Changing an antibody's contacts with a SnoaL-like protein

The surface covered by this antibody was mostly helical, with a hydrophobic patch of phenylalanine, proline and leucine side chains bordered by acidic and other polar groups. It belonged to the target, a SnoaL-like domain-containing protein from Pseudomonadota. All structures and binding effects described here were predicted by computer, and none was measured in a laboratory.

Target sequence: MDTDKLIELTRNYVTLSNDHNLPFIQPLFADDATYHSAYFGEYKGSAVIHAMMTSFFTRFPDVHWEVAEYRGIEDNGVEFAFVITGLDASSGERVIRQGIERIYFTPDDLIKHIEVLKPHN

Starting antibody Fv: VH: QVQLVQSGAEVKKPGASVKVSCKASGYTFTYIVIHWVRQAPGQGLEWIGYIFGIKGDAYYNQKFKNRVTMTRDTSTSTAYMELSRLRSEDTAVYYCARGPFIITTSRRGMDIWGQGTTLTVSS VL: DIQMTQSPSSLSASVGDRVTITCKASQSLSQGGKNKLNWYQQKPGKAPKLLIYAASSLQSGVPSRFSGSGSGTDFTLTISPVQAEDFATYYCQQSIGYSYTFGAGTKLELK

Predicted starting complex, target first:
């Protein structure tokens, strides 16, 4: 496992997410990838995850993730803390939310699983 | 050195098909997107579509959707564009171009271009 | 289905001039705080060359006399001062979504 490579892949994913570049985000996922968010629930399969992200960027049209650093974790994973900010178009309110994200990769450099956690106390 | 090298010129009759190749070297093929762009004589640039190296997903200009197929072979770092049911209006130079995808997210343009492949469609 | 309108279709200039070329999109190219608009230069018989990405970011190796500006639907490429090697055709290109579009091009000719 090359931790520096996995961190670079993760940084790329966050950058594409901040660009709201849905067509370039979708091929990063394994076809059977899973996504679990403590805020939004569970999504299975790259097509389902893509649909969820499409809805998310529609609801939060200027959403931005701020990430200070990334670190490698076990099982070909990378973890980072984030602060998300954006306008919630459904309510008209600006939101700020913190979290921890873990991204796990296949041997072929595809995203296998994303775990979004609420921050520690 | 990073480069894209395309297959040679083609002369075809109406109704035939053509398959143009684009071999990439000097970088990780699975980390890029390959665009195909054509230019008819005296005309502007026309985007045909793109294919991702990593999973082979392809997206096409609606104008060509039923006549174009893009594929790739990761073992040879080669992308392919096949255009079927050729017409005289398909006479053009066909370019492949690299877009950064995984490693260089701030570079969203087509930053490296192949030399072009001239296709002539005539009776 | 985003239309890209470039103007003018051609213009003449002398070496040392300041020229501007405009590009208008049929809908906003702003997404995630970024303008998904690129500029290319093409000389006869050659492949296009990327000049500007993200509306205003200069590609590596491109001289600083080229600059891009604008946002949303309206974009401008500026060349100041024009050099002899700058006589070429210039294309804008949108990269928002799944389908890309080039403008029709602007030919810059020596006066």
């Amino acid at each position: 496992m090359d931790t520096d490579k996995l961190i670079e892949l993760t940084r790329n994913y966050v950058t594409l997410s901040n660009d709201h570049n849905l067509p370039f985000i979708q091929p990063l996922f394994a076809d059977d990838a899973t996504y679990h968010s403590a805020y939004f629930g569970e999504y299975k399969g790259s097509a389902v995850i893509h649909a969820m992200m499409t809805s998310f960027f529609t609801r939060f049209p200027d959403v931005h993730w701020e990430v200070a650093e990334y670190r490698g974790i076990e099982d070909n994973g990378v973890e980072f803390a984030f602060v998300i900010t954006g306008l919630d178009a459904s309510s008209g309110e600006r939101v700020i939310r913190q979290g921890i994200e873990r991204i796990y990769f296949t041997p072929d450099d595809l995203i296998k699983h994303i775990e979004v956690l609420k921050p520690h106390n | 050195q990073v480069q894209l090298v395309q297959s040679g010129a083609e002369v075809k009759k109406p109704g035939a098909s053509v398959k143009v190749s684009c071999k990439a070297s000097g970088y990780t093929f699975t980390y890029i997107v390959i665009h195909w762009v054509r230019q008819a004589p005296g005309q502007g640039l026309e985007w045909i579509g793109y294919i991702f190296g990593i999973k082979g997903d392809a997206y096409y200009n609606q104008k060509f959707k039923n006549r174009v197929t893009m594929t790739r072979d990761t073992s040879t770092s080669t992308a392919y564009m096949e255009l079927s049911r050729l017409r005289s209006e398909d006479t053009a130079v066909y370019y492949c171009a690299r877009g950064p995808f995984i490693i260089t997210t701030s570079r969203r343009g087509m930053d490296i271009w192949g030399q072009g492949t001239t296709l002539t469609v005539s009776s | 289905d985003i239309q890209m309108t470039q103007s003018p279709s051609s213009l003449s200039a002398s070496v040392g001039d300041r020229v501007t070329i405009t590009c208008k999109a049929s809908q906003s190219l702003s997404q995630g705080g970024k303008n998904k608009l690129n500029w290319y230069q093409q000389k006869p018989g050659k492949a296009p060359k990327l000049l500007i990405y993200a509306a205003s970011s200069l590609q590596s190796g491109v001289p600083s006399r080229f600059s891009g500006s604008g946002s949303g639907t309206d974009f401008t490429l500026t060349i100041s001062p024009v050099q002899a090697e700058d006589f070429a055709t210039y294309y804008c290109q949108q990269s928002i979504g799944y389908s890309y579009t080039f403008g029709a091009g602007t030919k810059l000719e020596l006066k």

Residues are numbered sequentially along each chain, and the antibody's are marked heavy or light.

Round 1 made the change heavy Tyr31Phe in CDR-H1, where the tyrosine formed a hydrogen bond with target Asp109. Predicted binding was reduced, and the starting design was kept. Phenylalanine lay against target Leu9 but lacked the hydrogen bond, and a salt bridge between heavy Arg108 and target Asp19 also disappeared. The new hydrophobic contact apparently did not make up for the lost polar ones.

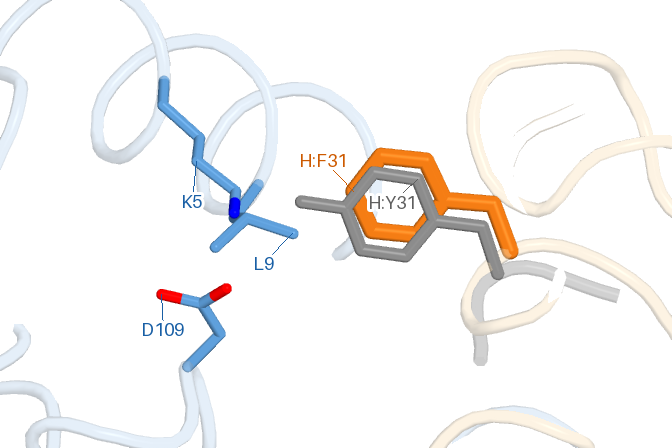
Heavy Tyr31Phe is shown with the old side chain in gray, the new one in orange, and target Lys5, Leu9 and Asp109 in blue. Each close-up shows one of several predicted models, with close polar atoms joined by dashes; some don't hold up in repeat predictions, and the text doesn't count them.

Round 2 tried heavy Lys55Leu in CDR-H2. The lysine rested against target Pro27 and Leu110, hydrogen-bonded to the backbone of target Phe29, and formed a salt bridge with target Asp31. The change was predicted to diminish binding greatly and was dropped. The variant could not be placed reliably on the target, so its contacts were unknown. Leucine offers hydrocarbon surface but no charged amino group, which probably helped fix the antibody in position.

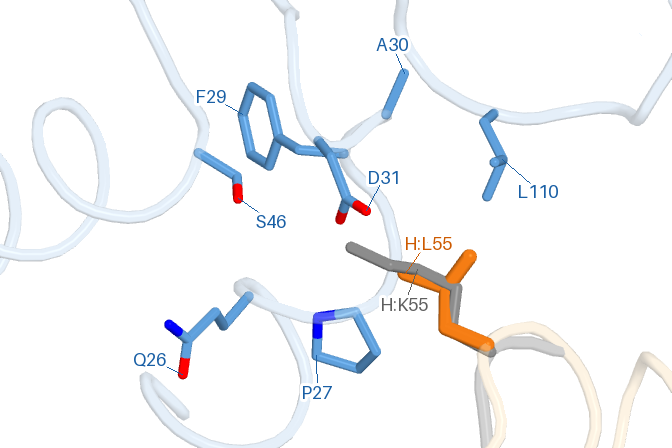
Heavy Lys55Leu is overlaid on the earlier design's pose, near target Pro27, Phe29, Asp31 and Leu110.

Round 3 introduced heavy Ile103Ser/Thr105Asp in CDR-H3. The isoleucine only grazed target Asn12, and the threonine had no lasting contact. Predicted binding was improved, making this the best design so far. Serine likewise grazed Asn12, aspartate found no steady partner, and heavy Ile102 lost its backbone hydrogen bond to Asn12. These contacts did not explain the gain, and neither change could be credited alone.

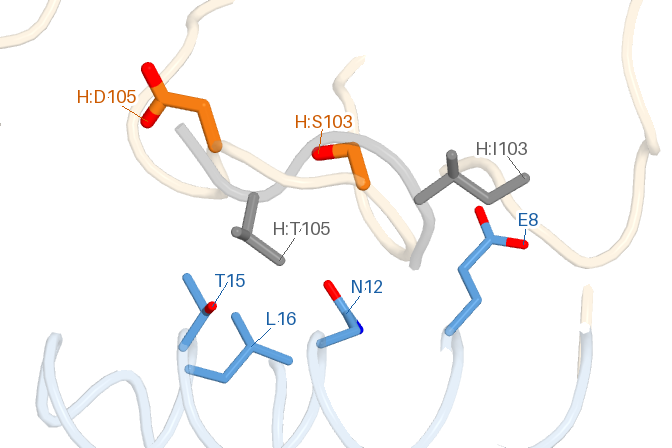
Heavy Ile103Ser/Thr105Asp is shown with target Glu8, Asn12, Thr15 and Leu16.

Round 4 tested heavy Lys55Ile/Phe101Val. The lysine still made its earlier contacts, while the CDR-H3 phenylalanine lay against target Phe24, Pro27 and Leu28 and hydrogen-bonded through its backbone to target Asn12. The pair underperformed in silico by a wide margin and was discarded. No dependable bound arrangement emerged. Given round 2, losing the lysine may have been enough, although the valine's share could not be separated.

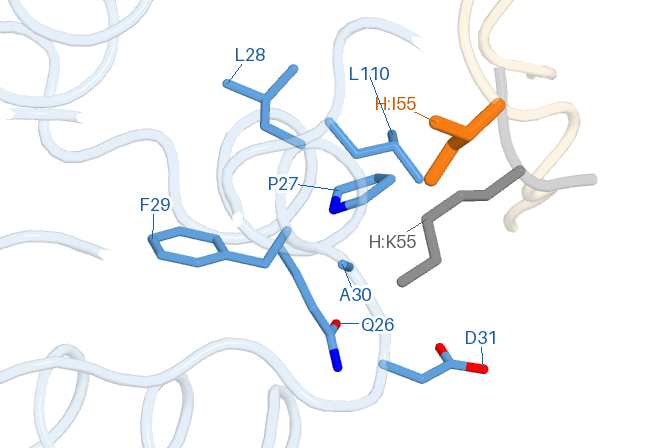
Heavy Lys55Ile appears beside target Pro27, Phe29, Asp31 and Leu110.

Round 5 made heavy Gly99Glu, at a CDR-H3 position with no consistent target contact. The predicted effect was positive, and the change joined those from round 3 in the best design so far. Glutamate reached target Phe24 and packed against it. No salt bridge with the target appeared, so the benefit probably came from filling space beside the ring that glycine had left empty.

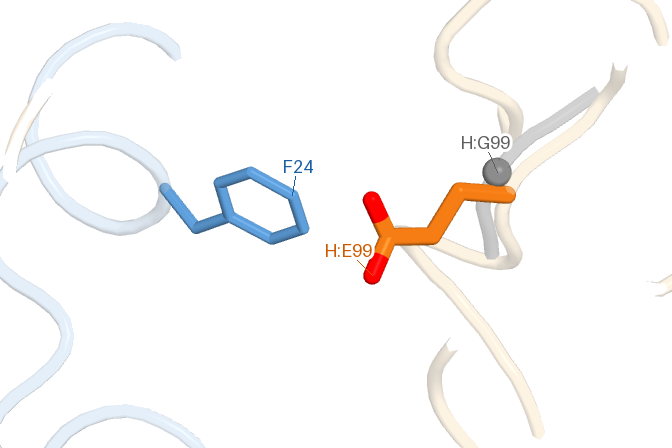
Heavy Gly99Glu is shown with target Phe24.

Round 6 tried heavy Arg108Tyr in CDR-H3. By this stage the arginine only brushed target Leu16, Asp19, Asn21 and Phe24. Predicted binding was essentially unchanged, so arginine stayed. Tyrosine rested against Asp19 and hydrogen-bonded to it. That closer contact may simply have offset the loss of a positive charge near an acidic residue.

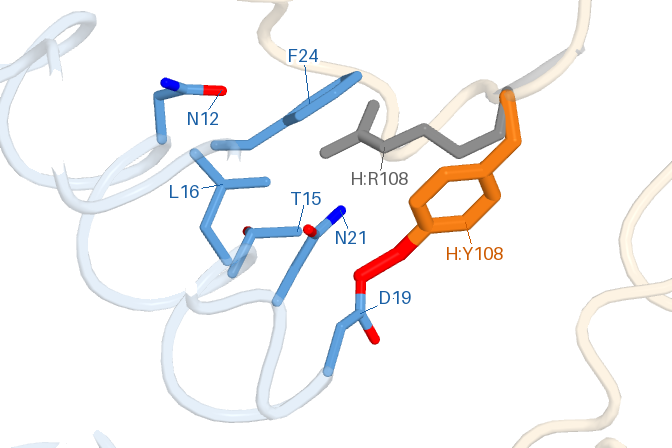
Heavy Arg108Tyr is drawn among target Leu16, Asp19, Asn21 and Phe24.

Round 7 brought light Gln31Thr to CDR-L1, where glutamine lay against target His20. The predicted effect was about neutral, and the change was not kept. The shorter threonine made only glancing contact with target Asp19 and His20, suggesting that the glutamine's packing contributed little.

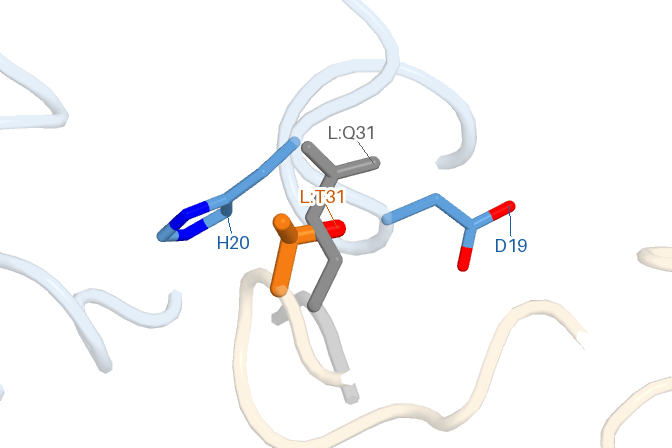
Light Gln31Thr appears with target Asp19 and His20.

Round 8 combined heavy Ile102Tyr/light Gly32Tyr. The CDR-H3 isoleucine nestled against target Leu9, Asn12 and Leu28, while the CDR-L1 glycine skimmed target Asn18, Asp19, His20 and Pro61. Together the changes were predicted to diminish binding, and both were dropped. Heavy Tyr102 kept only the Asn12 contact. Light Tyr32 packed against target His20, Pro61 and Asp62 and hydrogen-bonded to His20 and the Pro61 backbone, while light Gln31 lost its hold on His20. Losing the fit against the leucines may have outweighed the new contacts, but neither change was tested alone.

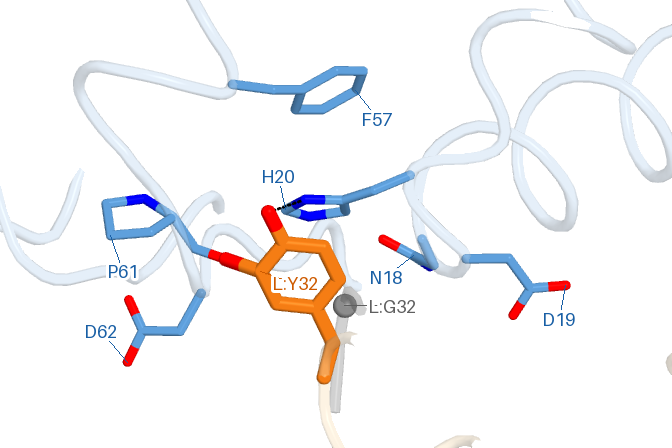
Light Gly32Tyr is shown near target Asp19, His20, Pro61 and Asp62.

Round 9 paired heavy Tyr50Gln/light Tyr98Phe. The heavy tyrosine, in CDR-H2, lightly touched target Pro23 and Phe24. The light tyrosine, in CDR-L3, sat against Pro23 and hydrogen-bonded to target His50. The variant roughly matched the best design so far in silico and was not adopted. Glutamine grazed Phe24, and phenylalanine packed against Pro23 and His50. Elsewhere, heavy Ile54 met target Asp109, heavy Asp57 met target Pro27, and heavy Tyr59 hydrogen-bonded to the Pro23 backbone. These additions may have balanced the lost hydrogen bond.

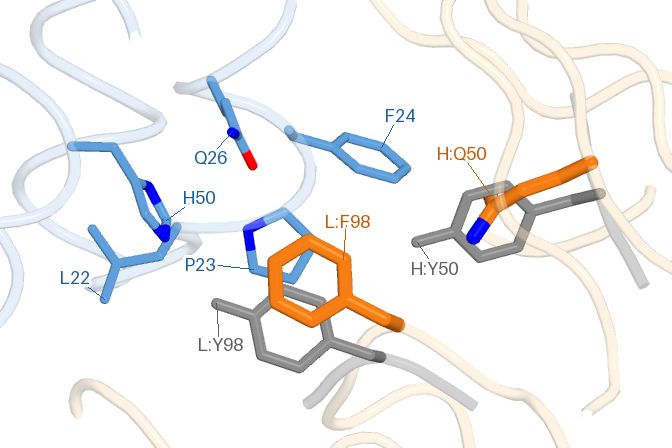
Heavy Tyr50Gln/light Tyr98Phe is drawn with target Pro23, Phe24, Gln26 and His50.

Round 10 tested heavy Phe52Leu in CDR-H2, where the ring lay against target Phe24 and Pro27. The predicted effect was negative, so phenylalanine remained. Leucine kept Pro27 but lost Phe24. Heavy Ile102 also parted from target Leu28, and light Tyr98 lost its hydrogen bond to target His50. The smaller side chain probably could not span the patch, loosening the fit elsewhere.

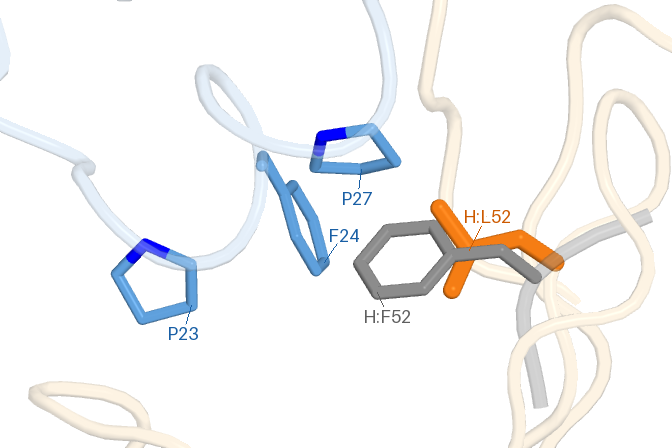
Heavy Phe52Leu appears beside target Pro23, Phe24 and Pro27.

Round 11 made light Tyr100Met, replacing a CDR-L3 tyrosine that scarcely reached target Phe24. Predicted binding was reduced, and the change was set aside. Methionine had no stable target contact. Although heavy Arg107 now met Phe24, heavy Phe101 lost its backbone hydrogen bond to target Asn12, and heavy Ile102 left target Leu9 and Leu28. The tyrosine may therefore have supported the shape of CDR-H3, a role its own target contacts would not reveal.

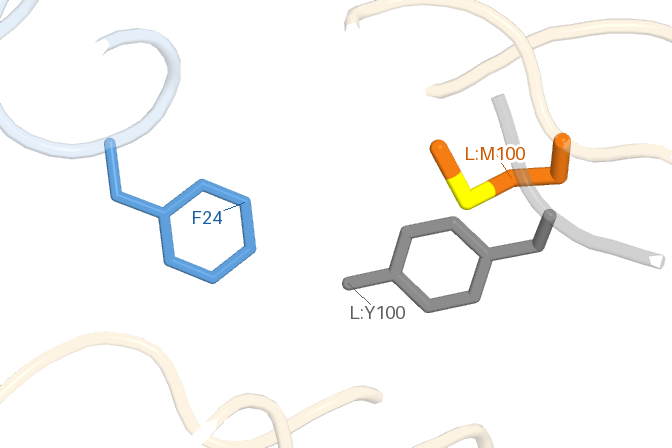
Light Tyr100Met is shown with target Phe24.

Round 12 introduced heavy Phe52Met/Thr104Ile. The phenylalanine spanned target Phe24 and Pro27, and the CDR-H3 threonine rested on target Glu8. Predicted binding was sharply reduced, and neither change was kept. Methionine preserved the phenylalanine's contacts, but isoleucine made no steady contact. Heavy Phe101 also lost Pro27, and heavy Ile102 lost target Leu9. A larger nonpolar group beside Glu8 may have displaced CDR-H3, although the missing ring at heavy position 52 could also have contributed.

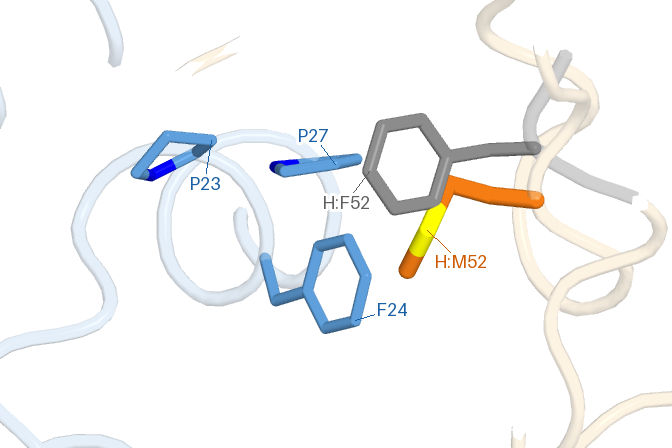
Heavy Phe52Met is drawn with target Pro23, Phe24 and Pro27.

Round 13 tried heavy Phe101Leu. The phenylalanine contacted target Phe24, Pro27 and Leu28, with a backbone hydrogen bond to target Asn12. The change was predicted to boost binding and entered the best design so far. Leucine retained everything except the Pro27 contact, so the contacts alone did not account for the gain. It may have fitted the hydrophobic patch with less strain than the rigid ring. Whether the still smaller valine could do so remained unknown, since round 4 had also removed heavy Lys55.

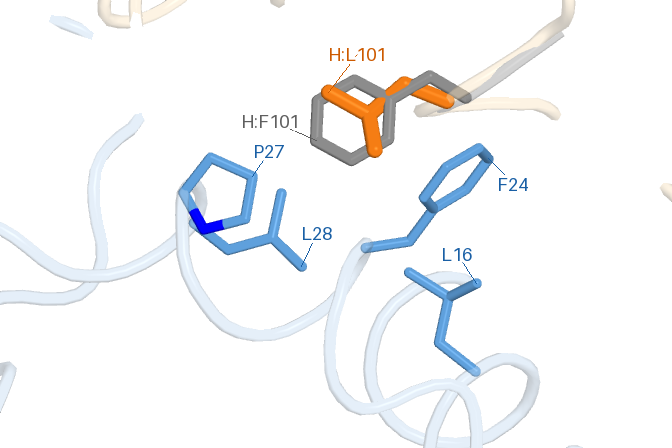
Heavy Phe101Leu appears among target Leu16, Phe24, Pro27 and Leu28.

Round 14 tested heavy Tyr31Arg. The tyrosine now lay against target Leu9 as well as hydrogen-bonding to target Asp109. Predicted binding was about the same, and tyrosine was retained. Arginine exchanged those contacts for a salt bridge with target Glu8, suggesting that a link to either acidic residue could serve.

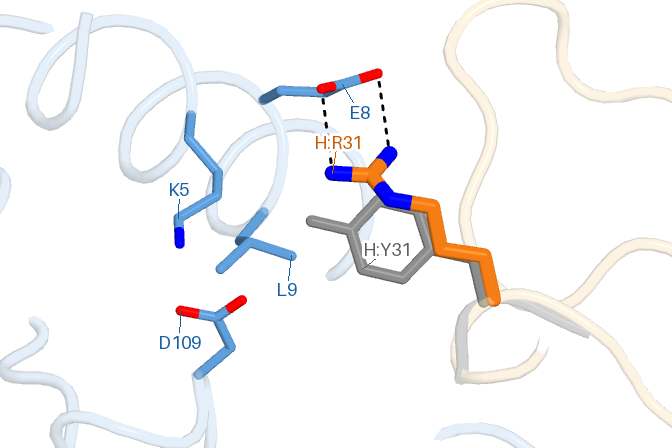
Heavy Tyr31Arg is shown with target Lys5, Glu8, Leu9 and Asp109.

Round 15 made heavy Tyr31Ile, replacing the same tyrosine against target Leu9 and Asp109. This variant underperformed in silico and was dropped. Isoleucine found no lasting contact, and heavy Ile102 lost target Leu9 and Leu28. Taken with the phenylalanine and arginine variants, this suggested that the position needed a long side chain able to donate a hydrogen bond to an acidic group.

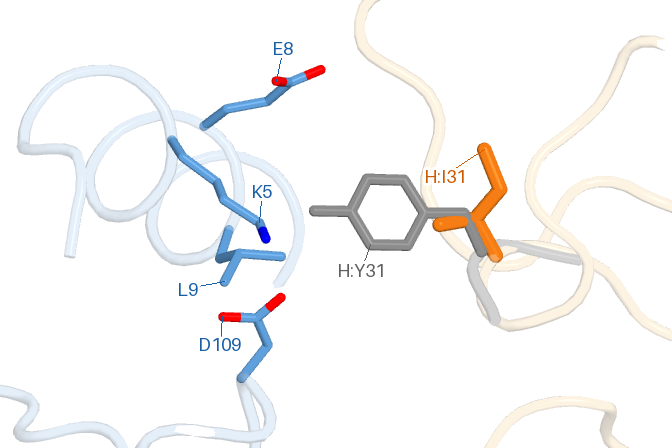
Heavy Tyr31Ile is drawn with target Lys5, Glu8, Leu9 and Asp109.

The best design overall came from round 13 and carried heavy Gly99Glu/Phe101Leu/Ile103Ser/Thr105Asp, all in CDR-H3. It far outperformed the starting antibody in silico, and its interface was modelled with confidence.

Final design: VH: QVQLVQSGAEVKKPGASVKVSCKASGYTFTYIVIHWVRQAPGQGLEWIGYIFGIKGDAYYNQKFKNRVTMTRDTSTSTAYMELSRLRSEDTAVYYCAREPLISTDSRRGMDIWGQGTTLTVSS VL: DIQMTQSPSSLSASVGDRVTITCKASQSLSQGGKNKLNWYQQKPGKAPKLLIYAASSLQSGVPSRFSGSGSGTDFTLTISPVQAEDFATYYCQQSIGYSYTFGAGTKLELK

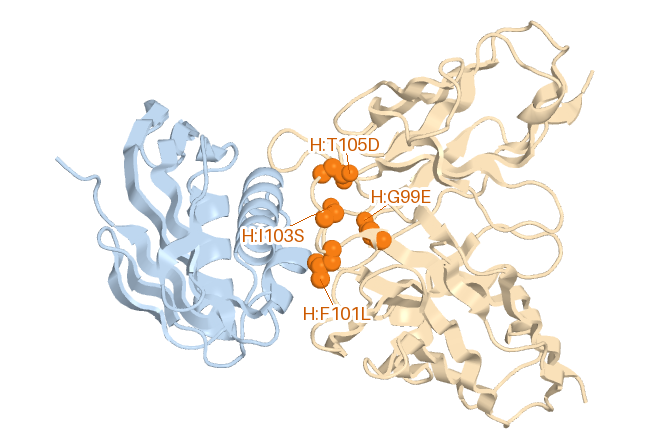
The whole final complex is shown with the target in pale blue, the antibody in pale orange, and side chains that differ from the start as orange spheres.

The predictions favored a binder that covered target Phe24, Pro27 and Leu28 with side chains of suitable size. That meant phenylalanine at heavy 52, leucine at heavy 101, and glutamate in place of glycine at heavy 99, with heavy Val33 and Ile54 also lining the patch. Heavy Ile102 bridged target Leu9 and Leu28, contacts that were repeatedly lost when predicted binding fell. Serine at heavy 103 and aspartate at heavy 105 were favored as a pair, and in the final model the backbones of heavy Leu101 and Ser103 hydrogen-bonded to target Asn12.

Around that patch, the predictions favored polar partners for the target's acidic residues, above all lysine at heavy 55 for target Asp31, along with tyrosine or arginine at heavy 31. Light Lys34 and Lys36 engaged target Asp19 but were never varied, while heavy 108 and light 31 tolerated the replacements tried. The predictions argued against nonpolar residues at heavy 31 and 55, leucine at heavy 52, and methionine in place of light Tyr100. With less certainty, because the changes came in pairs, they also argued against tyrosine at heavy 102 and isoleucine at heavy 104.